# Fitting a minibinder to peptide deformylase

A leucine on a helix of Chitinophaga peptide deformylase offers a hydrophobic foothold among largely polar neighbours. Our starting design, a helical minibinder of 68 residues, is modelled around it.

Target sequence: MILPIVGYGADVLRKVGAPVERTTAGLQQLIEDMRATLINARGAGLAAPQVNRSLQLFLIETPDHTGVFINPRILHYSADLVTDSEGCLSIPGITQQVSRSNTVQVTWQDEAFHEHSGTFHGETARAIQHEYDHLQGKLYLDRISALQRQLLKNKLQSVLKRKVKAPYPMVWA

Starting binder: QISEADLDEELLRRAFKKFKEKTDGDFEGSLEDFLKLLAEHVKQVAAPETKAEPIEEIKKLLKEMGFQ

That leucine is the target's L147, and the binder meets it with F19 from helix 1 and L37, L38 and H41 from helix 2. Every mutation is in the binder, and every residue numbered above 68 belongs to the target. The structures are computed, and each verdict on binding comes from a predicted score for the interface, with nothing measured. Each design is compared with the template, the best design up to that point.

## Design 1: D26T

D26 sits in a binder loop, with no lasting contact with the target. Threonine here leaves the score essentially unchanged, so the template stays. T26 only grazes the target's K153, apparently too lightly to matter.

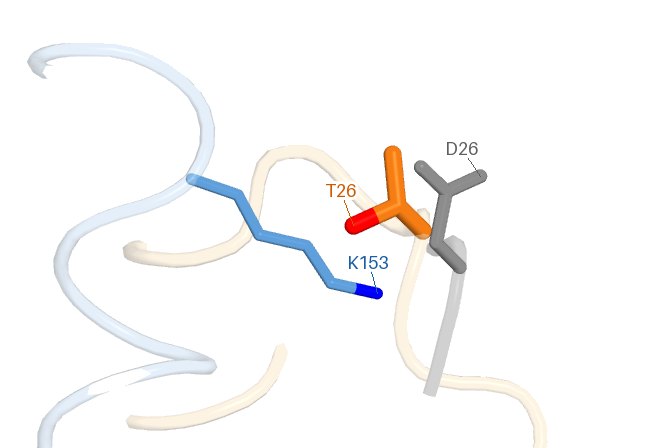
D26T beside target K153, with the old side chain in gray, the new one in orange and the target in blue. Dashes in these pictures mark polar contacts in a single prediction; the description keeps to bonds found in a majority of the models.

## Design 2: F19H

F19, on helix 1, rests against the target's L147, Q150 and L151. Histidine is expected to reduce affinity sharply, and the binder can no longer be placed with confidence. A smaller, polar ring is probably a poor partner for the leucines.

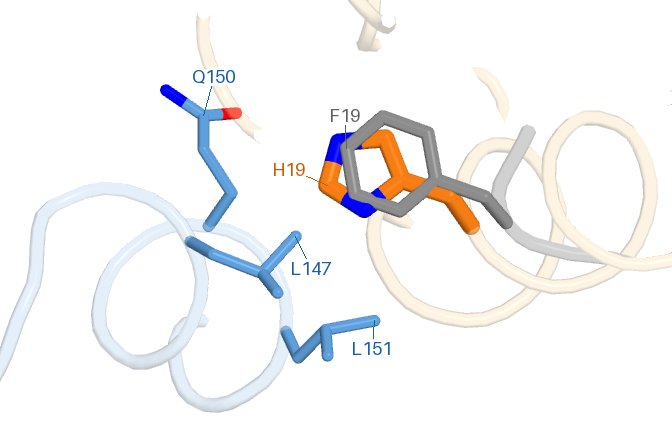
F19H laid onto the template's pose, with target L147, Q150 and L151.

## Design 3: K22M, V45N

K22 lies against target L151 and makes a backbone hydrogen bond to N154, while V45 has both packing and a backbone hydrogen bond with T83. The pair scores about level with the template and is not kept. M22 still covers L151, plausibly as lysine's aliphatic stem does, but lacks the N154 bond. N45 merely brushes T83, S99 and Q148.

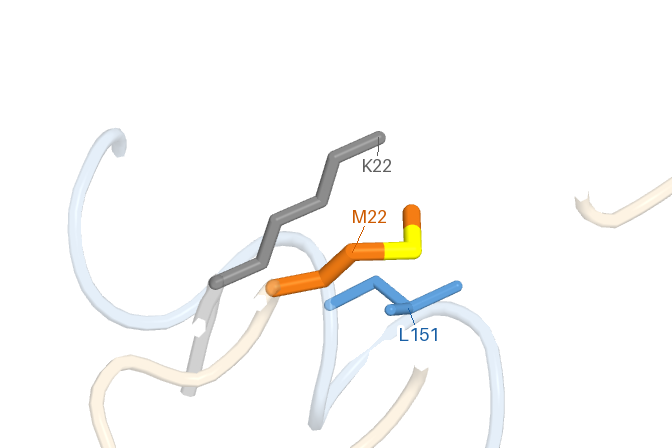
K22M next to target L151.

## Design 4: F19M, D24Y, F27M, F34K

F19 covers the target's leucines, D24 hydrogen-bonds to N154, and F27 and F34 lightly touch Q150 and L147, respectively. This design is far inferior by the score, and no reliable pose emerges. Removing so much aromatic bulk could damage both the interface and the binder's core.

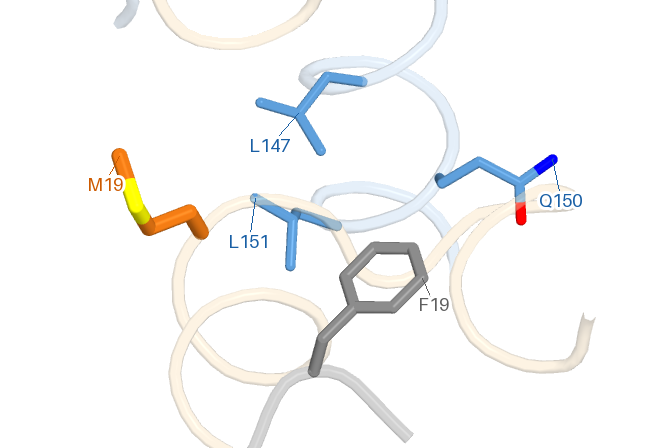
F19M superimposed on the template's pose, near target L147, Q150 and L151.

## Design 5: A39V

A39, on helix 2, makes no persistent target contact. Valine is expected to enhance affinity, and this design becomes the template. V39 has no steady partner on the target either, so contacts do not explain the gain. Better packing within the binder is one possibility.

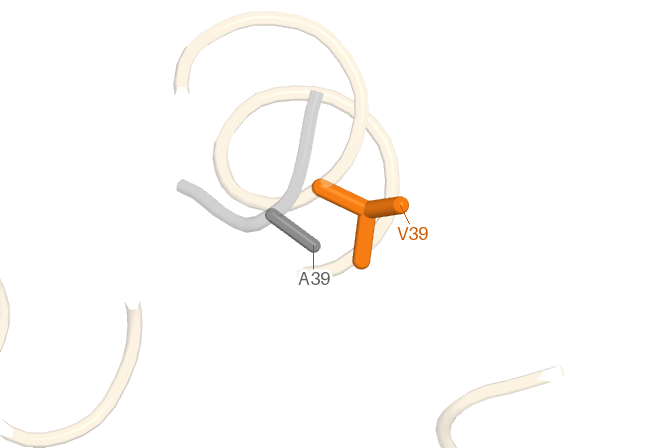
A39V, with no target residue near enough to draw.

## Design 6: E10D, K20Q, G29D, E49L

Of these residues, only E49 engages the target, leaning on V82 and T83 and hydrogen-bonding to the T83 backbone. The predicted result is a large reduction in affinity. L49 retains only the packing on T83. The lost bond may contribute, but so may replacing the flexible loop glycine or putting aspartate into helix 1.

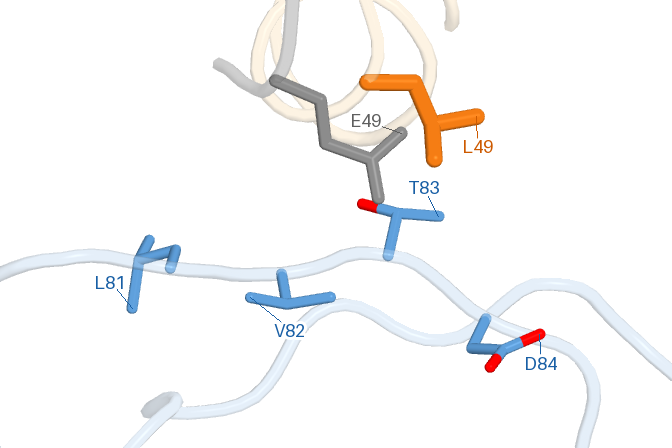
E49L alongside target L81, V82, T83 and D84.

## Design 7: V45N

V45, the helix 2 residue against target T83, now changes alone. By the score, asparagine is inferior. Both the packing and the backbone hydrogen bond survive, so the contacts offer no clear cause. Since V45N is tolerated alongside K22M in design 3, its cost may depend on the surrounding sequence.

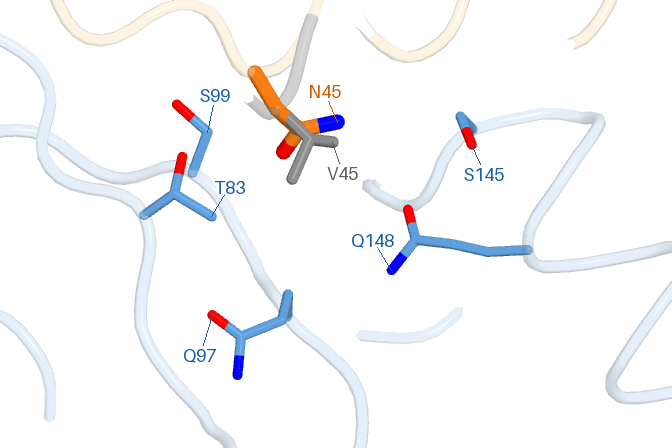
V45N among target T83, Q97, S99, S145 and Q148.

## Design 8: F19N, K22R, D24W, L37M

These positions all face the target helix: F19 at the leucines, K22 at L151, D24 at N154, and L37 at A146 and L147. Together the mutations are expected to reduce affinity greatly. The binder's placement becomes uncertain. A small polar residue at position 19 is a likely culprit, though it is not tested alone.

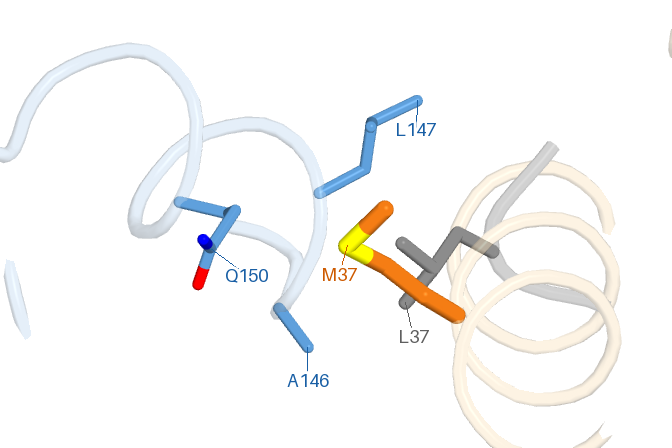
L37M with target A146, L147 and Q150.

## Design 9: D24S, L37R, E40W, L61F

D24 bonds to target N154 and L37 sits against A146 and L147, while E40 skims A146 and L61 skims L147. The combination proves far inferior by the score and yields no trustworthy pose. Arginine may bring charge into a nonpolar contact, and the new aromatic rings may crowd it.

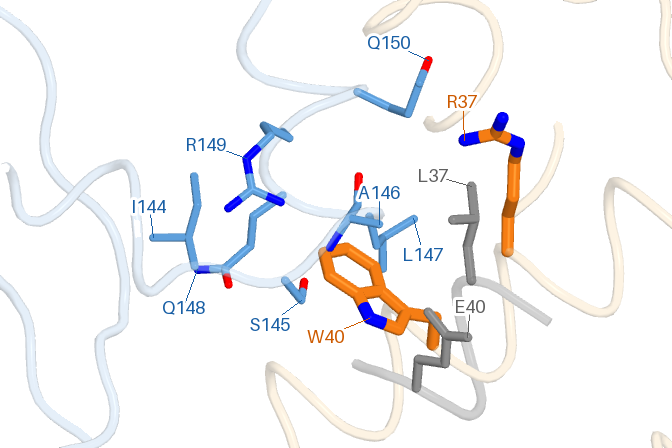
L37R and E40W laid onto the template's pose, beside target residues I144 through Q150.

## Design 10: F19L, K22M

F19 spans target L147, Q150 and L151, sharing the last with K22. Although both replacements are hydrophobic, a steep reduction in affinity is expected. L19 reaches only L151, whereas M22 keeps L151 and makes a backbone hydrogen bond to N154. The likelier problem is that leucine cannot cover the surface a phenyl ring does.

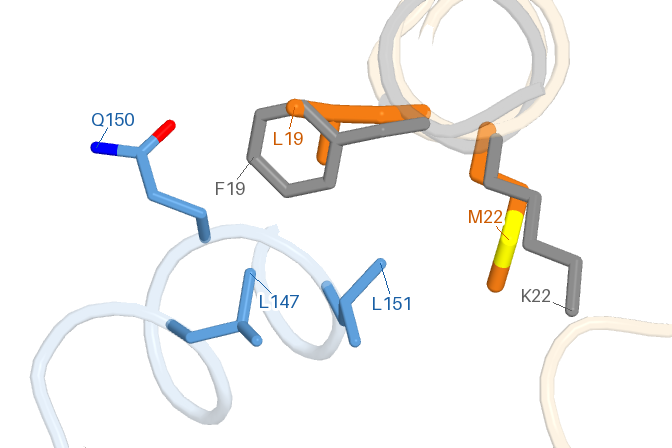
F19L and K22M facing target L147, Q150 and L151.

## Design 11: D26T, Q44M

D26 has no stable target partner, while Q44, on helix 2, touches S145 and hydrogen-bonds to the R143 backbone. This design is superior by the score, and both mutations enter the template.

M44 trades the hydrogen bond for packing along R143, I144 and S145. The binder's E40 also settles against S145 and bonds to the A146 backbone. T26 makes no steady contact and is neutral in design 1, which points to the flexible, nonpolar methionine as the probable source of the gain.

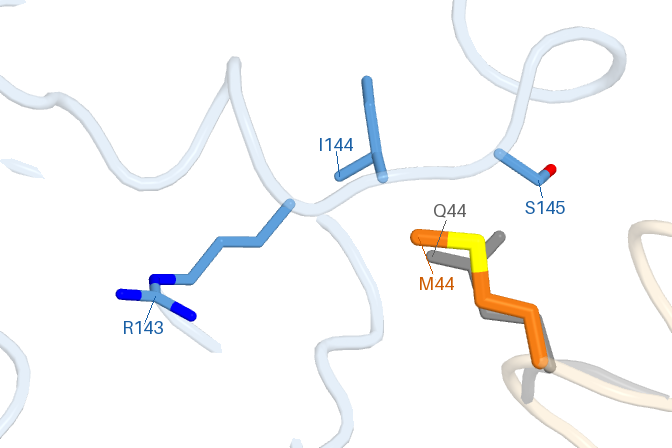
Q44M against target R143, I144 and S145.

## Design 12: K20Q, A47H

Neither K20 on helix 1 nor A47 in the loop after helix 2 contacts the target consistently. Changing both is expected to reduce affinity.

Yet H47 packs against L81 and V82 and hydrogen-bonds to T83 and S99. The binder's T50 also engages L81 and V82, and L61 reaches L147. Meanwhile F27 loses its packing on Q150, and E49 its packing on T83. The binder seems to shift, perhaps giving up more than it gains.

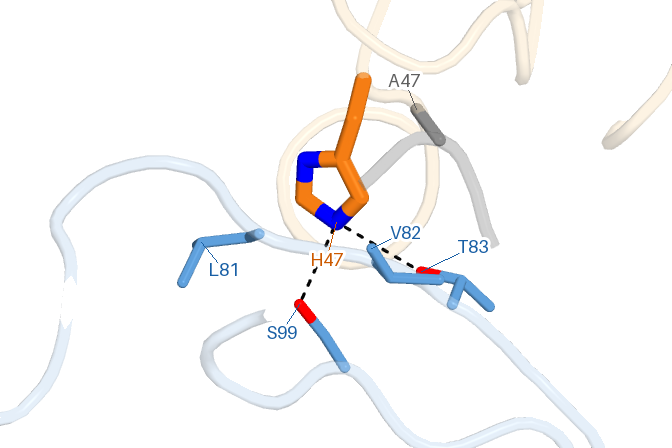
A47H with target L81, V82, T83 and S99, the old binder laid onto the new pose.

## Design 13: F19I, F34V, L38K, E49N

F19 lies on the target's leucine patch, F34 and L38 graze L147 in this template, and E49 holds T83. The score rates this variant far inferior, and its pose is unresolved. Shrinking the aromatics and adding a charge plausibly disrupts the hydrophobic cluster around L147.

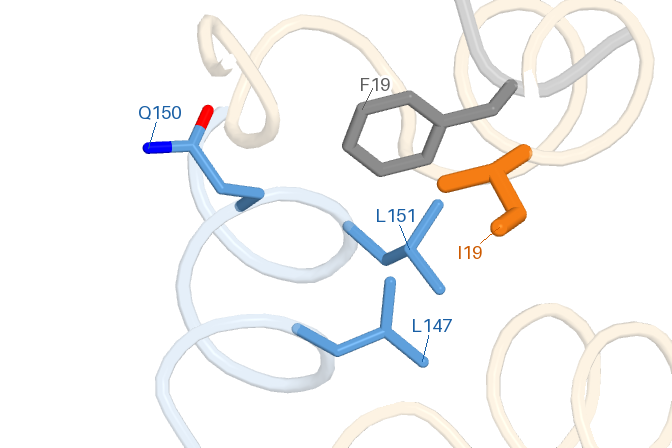
F19I placed on the template's pose, with target L147, Q150 and L151.

## Design 14: K22M, E28K

K22 rests on target L151, and the loop residue E28 has no regular contact. This pair is predicted to reduce affinity. M22 keeps L151 and K28 gains no partner, leaving the drop unexplained by contacts. Both mutations alter charge, so electrostatics may be involved.

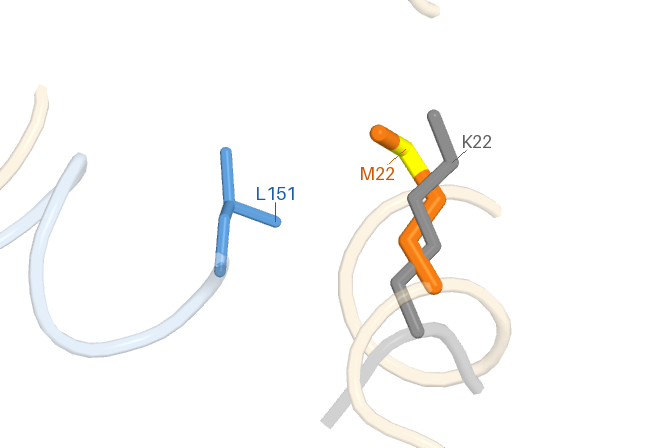
K22M beside target L151.

## Design 15: L11K, D24G, V45N, E49K

L11 has no settled target contact, D24 bonds to N154, and V45 and E49 both engage T83. The result is inferior by the score. N45 preserves its contacts, but G24 only brushes N154 and K49 lets go of T83. That release, the V45N cost seen in design 7, or a disturbed helix 1 could each contribute.

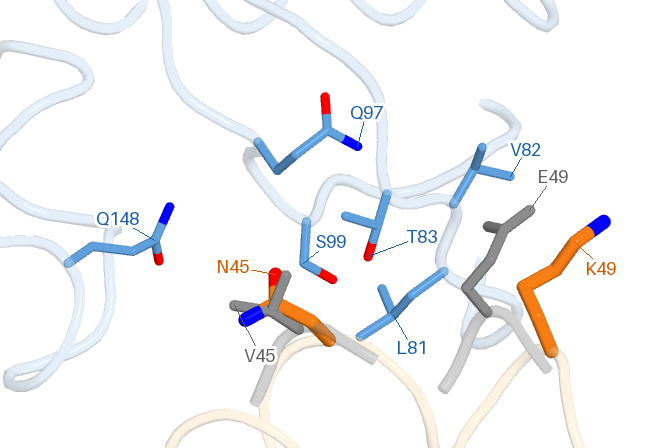
V45N and E49K near target L81, V82, T83, Q97, S99 and Q148.

## Design 16: K20Q, K36P, A47H, P54A

The mutations of design 12 return, joined by changes at K36 in helix 2 and P54 in helix 3. None of the original residues touches the target steadily. The set is expected to enhance affinity, and all four pass into the template.

H47 lies against L81 and hydrogen-bonds to S99, the binder's M65 reaches L147, and E49 loses its packing on T83. Q20, P36 and A54 stay out of the interface. Because proline constrains the backbone, adding one and removing another may adjust the helices to accommodate H47, though neither change is isolated.

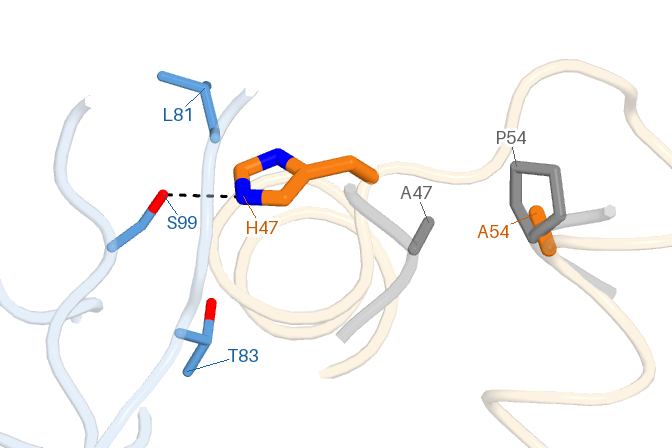
A47H and P54A, with target L81, T83 and S99.

## Design 17: D24G

The loop residue D24 hydrogen-bonds to target N154. With glycine, predicted affinity is about the same, and the template keeps its aspartate. G24 scarcely reaches N154, suggesting that this bond is worth little, as is common where water competes.

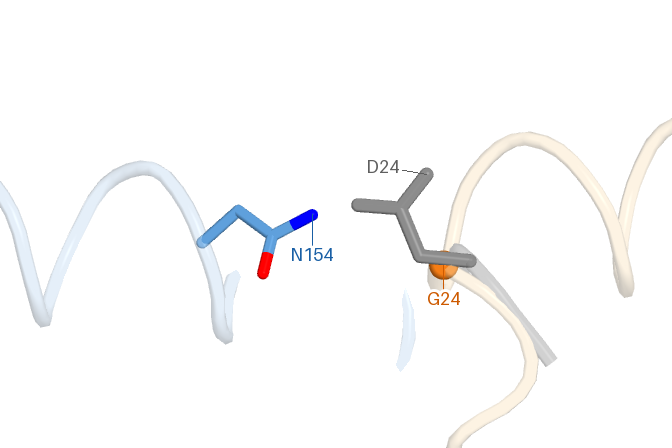
D24G next to target N154.

## Design 18: F34Y, L37P

On helix 2, F34 lightly touches target L147, and L37 presses against A146 and L147. These mutations are expected to reduce affinity severely, and no dependable pose remains. A proline directly after P36 probably distorts the helix while removing leucine's packing, although the tyrosine may also contribute.

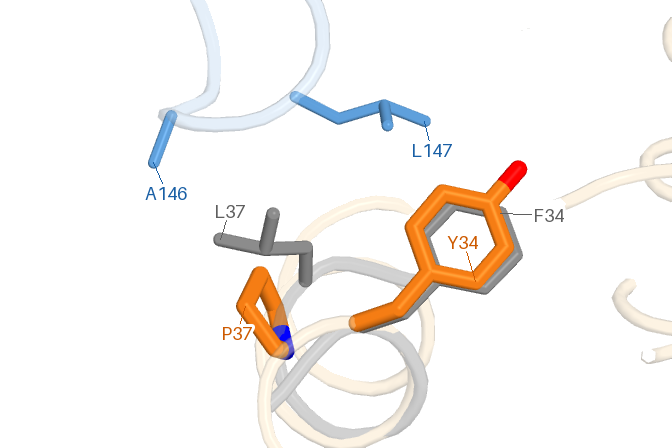
L37P and F34Y laid onto the template's pose, with target A146 and L147.

## The final design and what the target favors

Design 16 is the best overall and is far superior to the start by the score. It carries K20Q, D26T, K36P, A39V, Q44M, A47H and P54A, and its interface is predicted with confidence.

Final binder: QISEADLDEELLRRAFKKFQEKTDGTFEGSLEDFLPLLVEHVKMVAHPETKAEAIEEIKKLLKEMGFQ

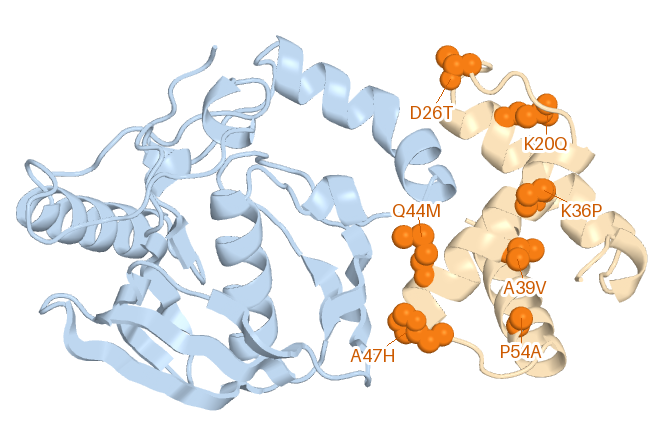
The final complex, with the target in pale blue, the binder in pale orange and the side chains that differ from the start as orange spheres.

The predictions favor a broad hydrophobic cover over the target's L147 and L151. The binder's F19 spans both, with L37 and M65 on L147 and K22 and T23 on L151. Position 19 appears to need a large nonpolar ring: every design that replaces it fares far worse, though only histidine is tested alone.

Around the target's S145, the favored surface mixes packing with hydrogen bonds. H41 bonds to S145, E40 bonds to the A146 backbone, and M44 lays a nonpolar chain along I144 and S145. Further out, valine at 45 suits T83, and histidine at 47 reaches L81 and S99, although it accompanies a gain only alongside K36P and P54A. The bond from D24 to N154 looks dispensable, whereas V39 improves the prediction without any steady target contact.

The predictions argue against shrinking F19 or making it polar and, more tentatively, against asparagine at 45, charge at 37 or 38, and proline at 37. They favor keeping the nonpolar cluster around L147 intact and extending the interface outward from it.